Side-chain swaps in a minibinder against a response regulator receiver protein

The starting design is an 89-residue helical minibinder that sits with its first and third helices against a response regulator receiver protein from Alphaproteobacteria. All structures and binding effects described here are computed; none was measured in a laboratory.

Target sequence: MPKQIGILIVEDDLKDQKFILRALNKADENLQIEIAKDAECALEVLKNGSNPRIIVTDLNMPGMGGRGLLDVLKSDDRFKNIPTIVLSTSENETDVDDSYSRKANAYMVKPDSVAGYQKVASLLNEFWLKEVKLPRASTN

Starting binder sequence: SSKEYEIETSELLDILIDAMEAPSPREKLRIVRDFLRLLRKFIKRLEKDPKASKDLIKNLYKMEAYAEKYKEKVKEEVKEEASGGHHHN

On binder helix 1, Leu13, Leu16, Ile17 and Met20 cover target Phe19 and nearby side chains, including Leu14, Lys15 and Val114. Binder Ser10 hydrogen-bonds to target Lys18, and binder Asp14 forms salt bridges with target Lys18 and Arg22. Helix 3 contributes Asn59, Lys62 and Tyr66. Every swap is made in the binder's current lead, initially this starting design.

1. Swapping leucine 13 to isoleucine, aspartate 14 to arginine, aspartate 18 to asparagine and lysine 73 to leucine seems to diminish predicted affinity sharply. No reliable bound arrangement emerges. Arginine puts a positive charge where binder Asp14 pairs with target Lys18 and Arg22, so repulsion is plausible, although the four swaps cannot be separated.

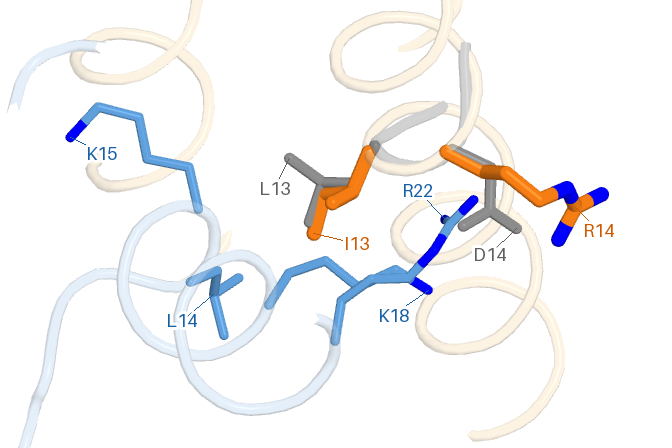
Leucine 13 to isoleucine and aspartate 14 to arginine, overlaid on the earlier pose near target Leu14, Lys15, Lys18 and Arg22, with old side chains gray, new ones orange and target residues blue. Each close-up shows one of several predicted models, with close polar atoms joined by dashes; only those that persist from model to model count as bonds in the text.

2. Applied to the current lead, aspartate 14 to serine, isoleucine 17 to phenylalanine, aspartate 18 to threonine and asparagine 59 to threonine strongly disfavor predicted binding. The binder's placement becomes uncertain. Serine cannot keep the salt bridges, and threonine may be too short to reach the backbone of target Asp12 and Leu14, which binder Asn59 hydrogen-bonds.

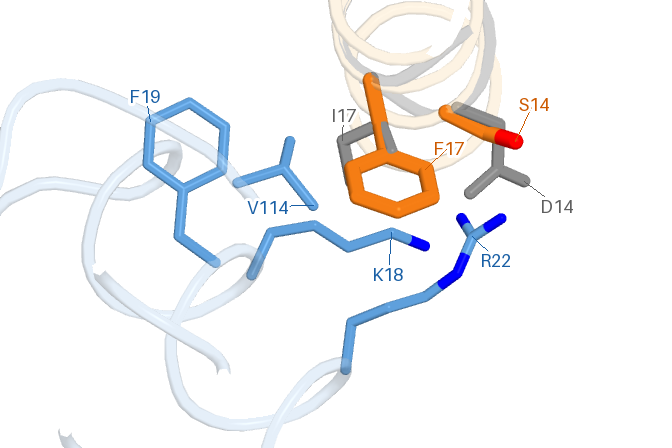
Isoleucine 17 to phenylalanine and aspartate 14 to serine, overlaid near target Lys18, Phe19, Arg22 and Val114.

3. Predicted binding after leucine 13 to phenylalanine, isoleucine 17 to lysine, aspartate 18 to glycine and lysine 62 to arginine is far worse than the current lead's. There is no dependable complex to inspect. Arginine could preserve the salt bridge to target Asp12; likelier liabilities are a lysine beside target Lys18 and Arg22, and a helix-loosening glycine.

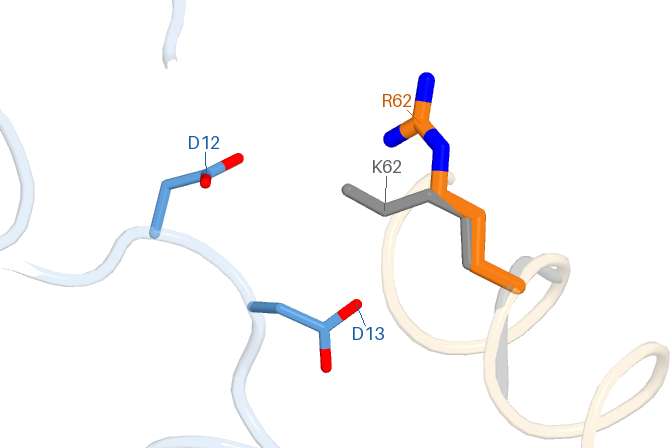
Lysine 62 to arginine, overlaid near target Asp12 and Asp13.

4. Introduce leucine 16 to tyrosine, leucine 56 to phenylalanine, asparagine 59 to leucine and lysine 73 to glutamate, and the prediction is a steep decline in binding. The docking is unresolved. Leucine cannot make the side-chain hydrogen bonds of binder Asn59, and tyrosine may crowd target Phe19, against which binder Leu16 rests.

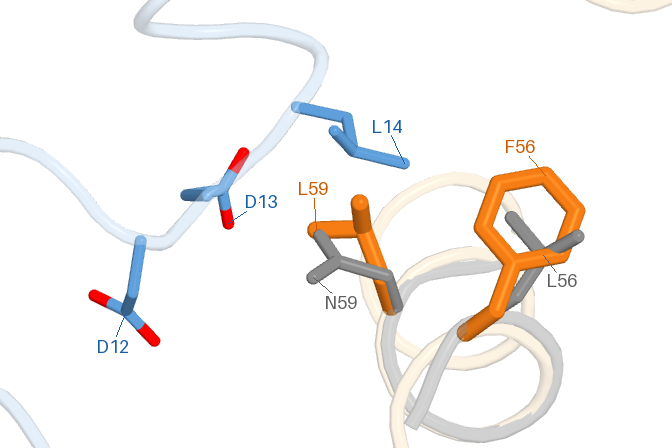
Asparagine 59 to leucine and leucine 56 to phenylalanine, overlaid near target Asp12, Asp13 and Leu14.

5. Changing serine 10 to aspartate, leucine 13 to tryptophan, isoleucine 17 to aspartate and lysine 62 to tyrosine yields a binder expected to grip far less firmly than the current lead. It finds no convincing position. Acidic groups might suit target Lys18, but aspartate 17 removes nonpolar cover from target Phe19, and tyrosine forfeits the salt bridge to target Asp12.

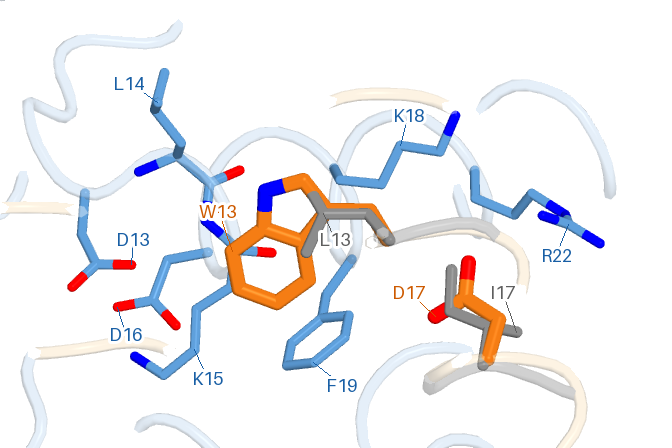
Leucine 13 to tryptophan and isoleucine 17 to aspartate, overlaid near target Leu14, Lys15, Lys18, Phe19 and Arg22.

6. With methionine 20 to glutamate and lysine 44 to alanine set against the current lead, a large predicted advantage goes to the variant. Methionine lay against target Phe19, Ser113 and Val114; glutamate still touches Val114 and hydrogen-bonds to its backbone. Binder Ile17 now reaches that valine as binder Glu21 leaves it, and binder Tyr66 bonds to the backbone of target Asp112. Position 44, on helix 2, has no lasting target contact, so glutamate is the likelier cause, though it is not tested alone. This design becomes the current lead.

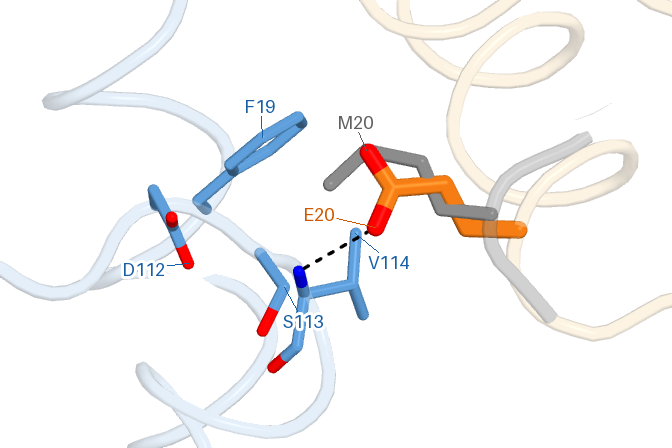
Methionine 20 to glutamate, with target Phe19, Asp112, Ser113 and Val114.

7. The pair serine 10 to methionine and isoleucine 17 to valine seems to diminish predicted affinity. Methionine merely leans on target Lys18, where serine made a hydrogen bond. The smaller valine keeps target Phe19 and Arg22 but loses Lys18 and Val114. Gains elsewhere, including a salt bridge from binder Asp14 to target Arg22, apparently do not compensate.

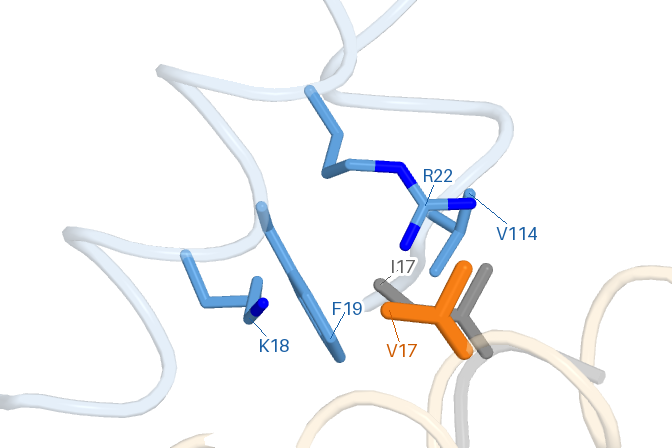
Isoleucine 17 to valine, with target Lys18, Phe19, Arg22 and Val114.

8. Applied together, leucine 13 to glutamine, aspartate 14 to tryptophan, asparagine 59 to phenylalanine and tyrosine 66 to histidine heavily disfavor modelled binding. No trustworthy complex results. The swaps remove the charge facing target Lys18 and the amide bonding to target Asp12 and Leu14, while histidine may fall short of target Asp112.

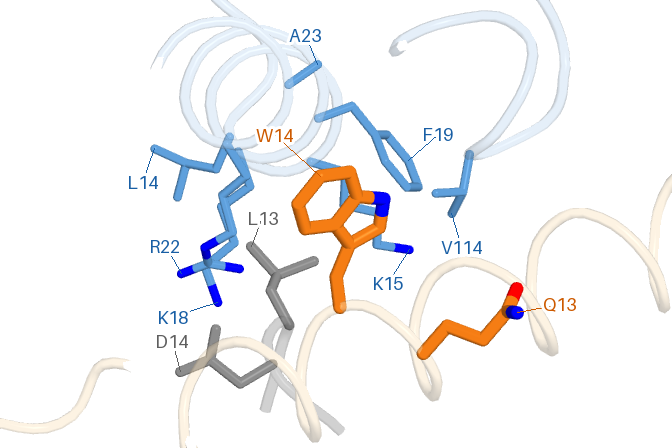
Aspartate 14 to tryptophan and leucine 13 to glutamine, with target Leu14, Lys15, Lys18, Phe19 and Arg22.

9. Computed binding after isoleucine 17 to glutamate and asparagine 59 to tryptophan is much worse than the current lead's. The binder's orientation is left in doubt. Glutamate could pair with target Arg22, but probably suits the nonpolar Phe19 and Val114 poorly. Tryptophan replaces a small backbone-binding amide with a bulky ring.

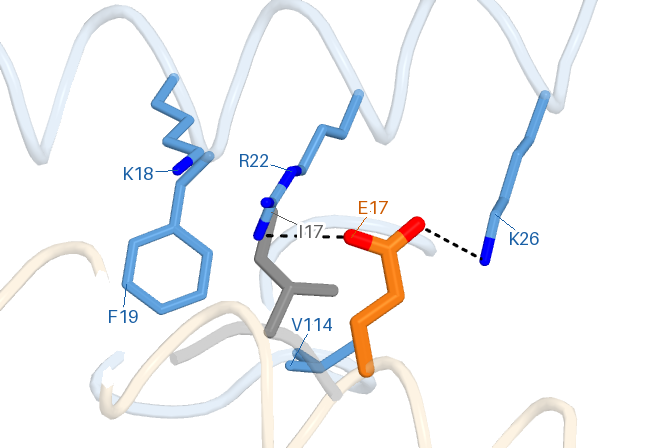
Isoleucine 17 to glutamate, with target Lys18, Phe19, Arg22, Lys26 and Val114.

10. Introduce isoleucine 17 to valine, asparagine 59 to glutamine, leucine 60 to alanine and methionine 63 to isoleucine, and the prediction is an improvement in binding. Valine here retains target Phe19, Arg22 and Val114, while binder Asp14 engages both Lys18 and Arg22 of the target. Glutamine preserves the backbone hydrogen bonds to target Asp12 and Leu14. Binder Ala60 stays off the interface, and Ile63 only grazes target Lys15. Valine also appeared in design 7, so its effect may depend on its companions. All four swaps pass into the new current lead.

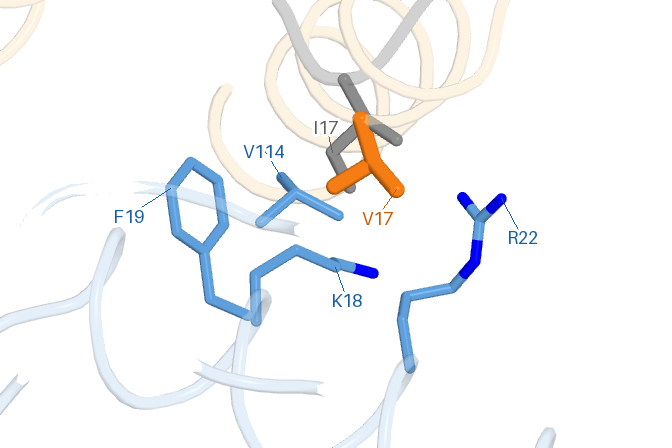
Isoleucine 17 to valine, with target Lys18, Phe19, Arg22 and Val114.

11. Swapping valine 17 to isoleucine and lysine 62 to threonine yields a binder predicted to grip less firmly than the current lead. Isoleucine regains target Lys18, but binder Leu13 loses target Leu14, and binder Asp14 no longer packs against Lys18. Threonine abandons the lysine's salt bridge, which in this lead runs to target Asp13. Either swap could be responsible.

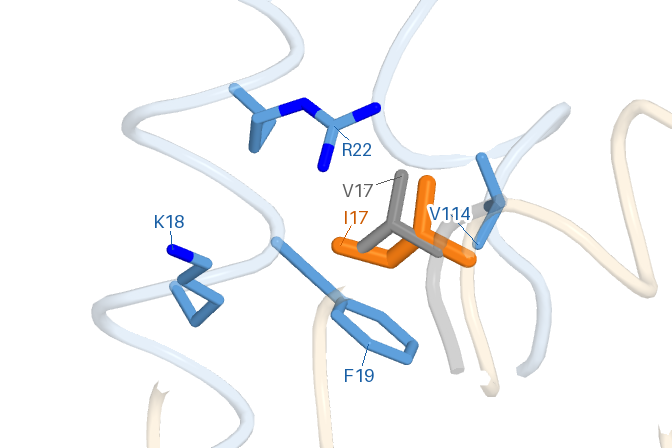
Valine 17 to isoleucine, with target Lys18, Phe19, Arg22 and Val114.

12. Threonine 9 to valine and valine 17 to glutamine, weighed against the current lead, leave a wide predicted advantage with the lead. Position 9 slips from packing against target Leu14 to brushing it. Glutamine keeps the old contacts and adds hydrogen bonds to target Arg22 and the Lys18 backbone. The contacts hardly explain so large a drop; burying a polar amide beside target Phe19 may be costly.

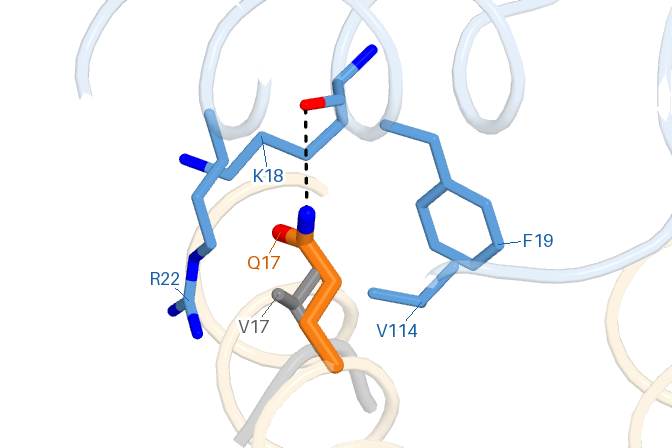
Valine 17 to glutamine, with target Lys18, Phe19, Arg22 and Val114.

13. The combination of serine 10 to methionine, aspartate 14 to lysine, glutamate 20 to aspartate and leucine 56 to aspartate seems to diminish computed affinity greatly. No binding mode is credible. As in design 1, a positive side chain would face target Lys18 and Arg22, and the shorter aspartate 20 may miss the backbone of target Val114.

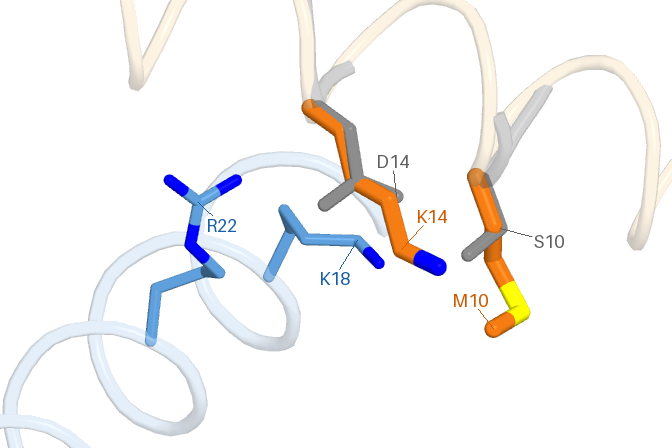
Aspartate 14 to lysine and serine 10 to methionine, overlaid near target Lys18 and Arg22.

14. Applied to the current lead, serine 10 to asparagine, leucine 13 to threonine, leucine 16 to phenylalanine and glutamate 20 to tryptophan strongly disfavor predicted binding. The first two preserve their contacts, but phenylalanine scarcely meets target Phe19. Tryptophan spreads across target Phe19, Asp112, Ser113, Val114 and Tyr117 without the backbone hydrogen bond, and binder Val17 loses Val114. Broader contact apparently does not replace a close fit.

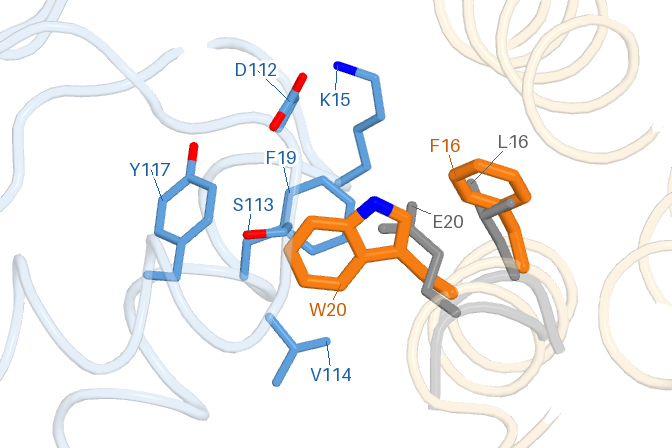
Glutamate 20 to tryptophan and leucine 16 to phenylalanine, with the old binder overlaid, near target Lys15, Phe19, Asp112, Val114 and Tyr117.

15. Expected binding after leucine 13 to alanine and glutamine 59 to methionine is far worse than the current lead's. The complex becomes ill-defined. Alanine is probably too small to span target Leu14, Lys15 and Lys18, and methionine resembles glutamine in length but lacks its hydrogen-bonding amide.

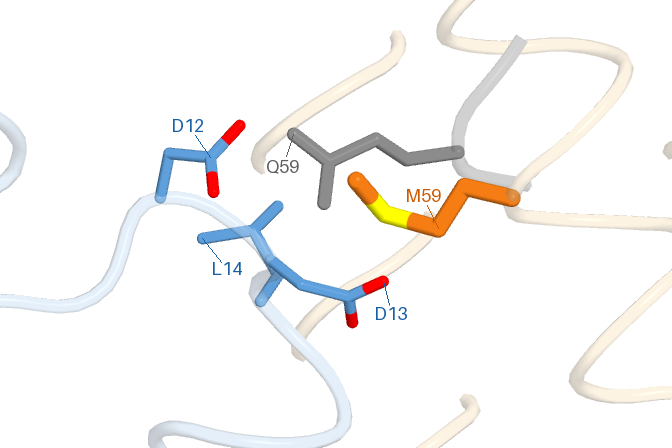
Glutamine 59 to methionine, with target Asp12, Asp13 and Leu14.

16. Introduce leucine 13 to isoleucine and glutamate 20 to lysine, and the prediction is a large decline in binding. Isoleucine touches the same target residues as leucine. Lysine rests on target Phe19 and gives up Val114 with its hydrogen bond, while binder Leu16 loses Phe19 and binder Val17 loses Val114. Position 20 is thus the stronger suspect.

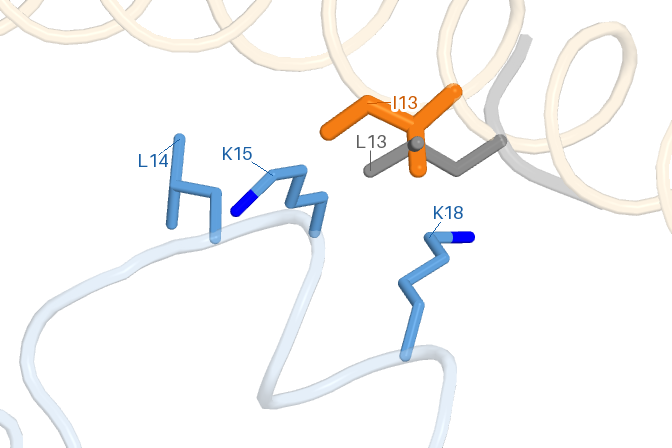
Leucine 13 to isoleucine, with target Leu14, Lys15 and Lys18.

Design 10 is the best overall, with a confidently modelled interface and far better predicted binding than the start. It carries Val17, Glu20, Ala44, Gln59, Ala60 and Ile63.

Final binder sequence: SSKEYEIETSELLDILVDAEEAPSPREKLRIVRDFLRLLRKFIARLEKDPKASKDLIKQAYKIEAYAEKYKEKVKEEVKEEASGGHHHN

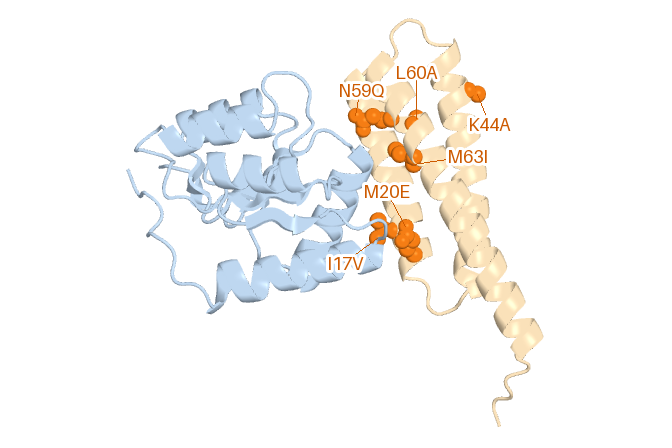
The final complex, with the target pale blue, the binder pale orange and side chains that differ from the start as orange spheres.

Since every design combines swaps, the preferences at single positions are inferences. The predictions favor a compact aliphatic core, with binder Leu13 across target Leu14, Lys15 and Lys18, binder Leu16 on target Phe19, and valine or isoleucine at 17 against target Phe19 and Val114.

Around that core they favor well-placed polar groups. Binder Glu20 and Tyr66 bond to the backbone of target Val114 and Asp112 respectively, and an amide at 59 bonds to that of target Asp12 and Leu14. Binder Ser10, Asp14, Asp18 and Glu21 complement the target's basic patch of Lys18, Arg22 and Lys26, while binder Lys62 meets target Asp12 or Asp13. The predictions argue against positive charge at binder positions 14 and 20, polar or charged groups at 17, aromatic bulk in the core, and losing the amide at 59.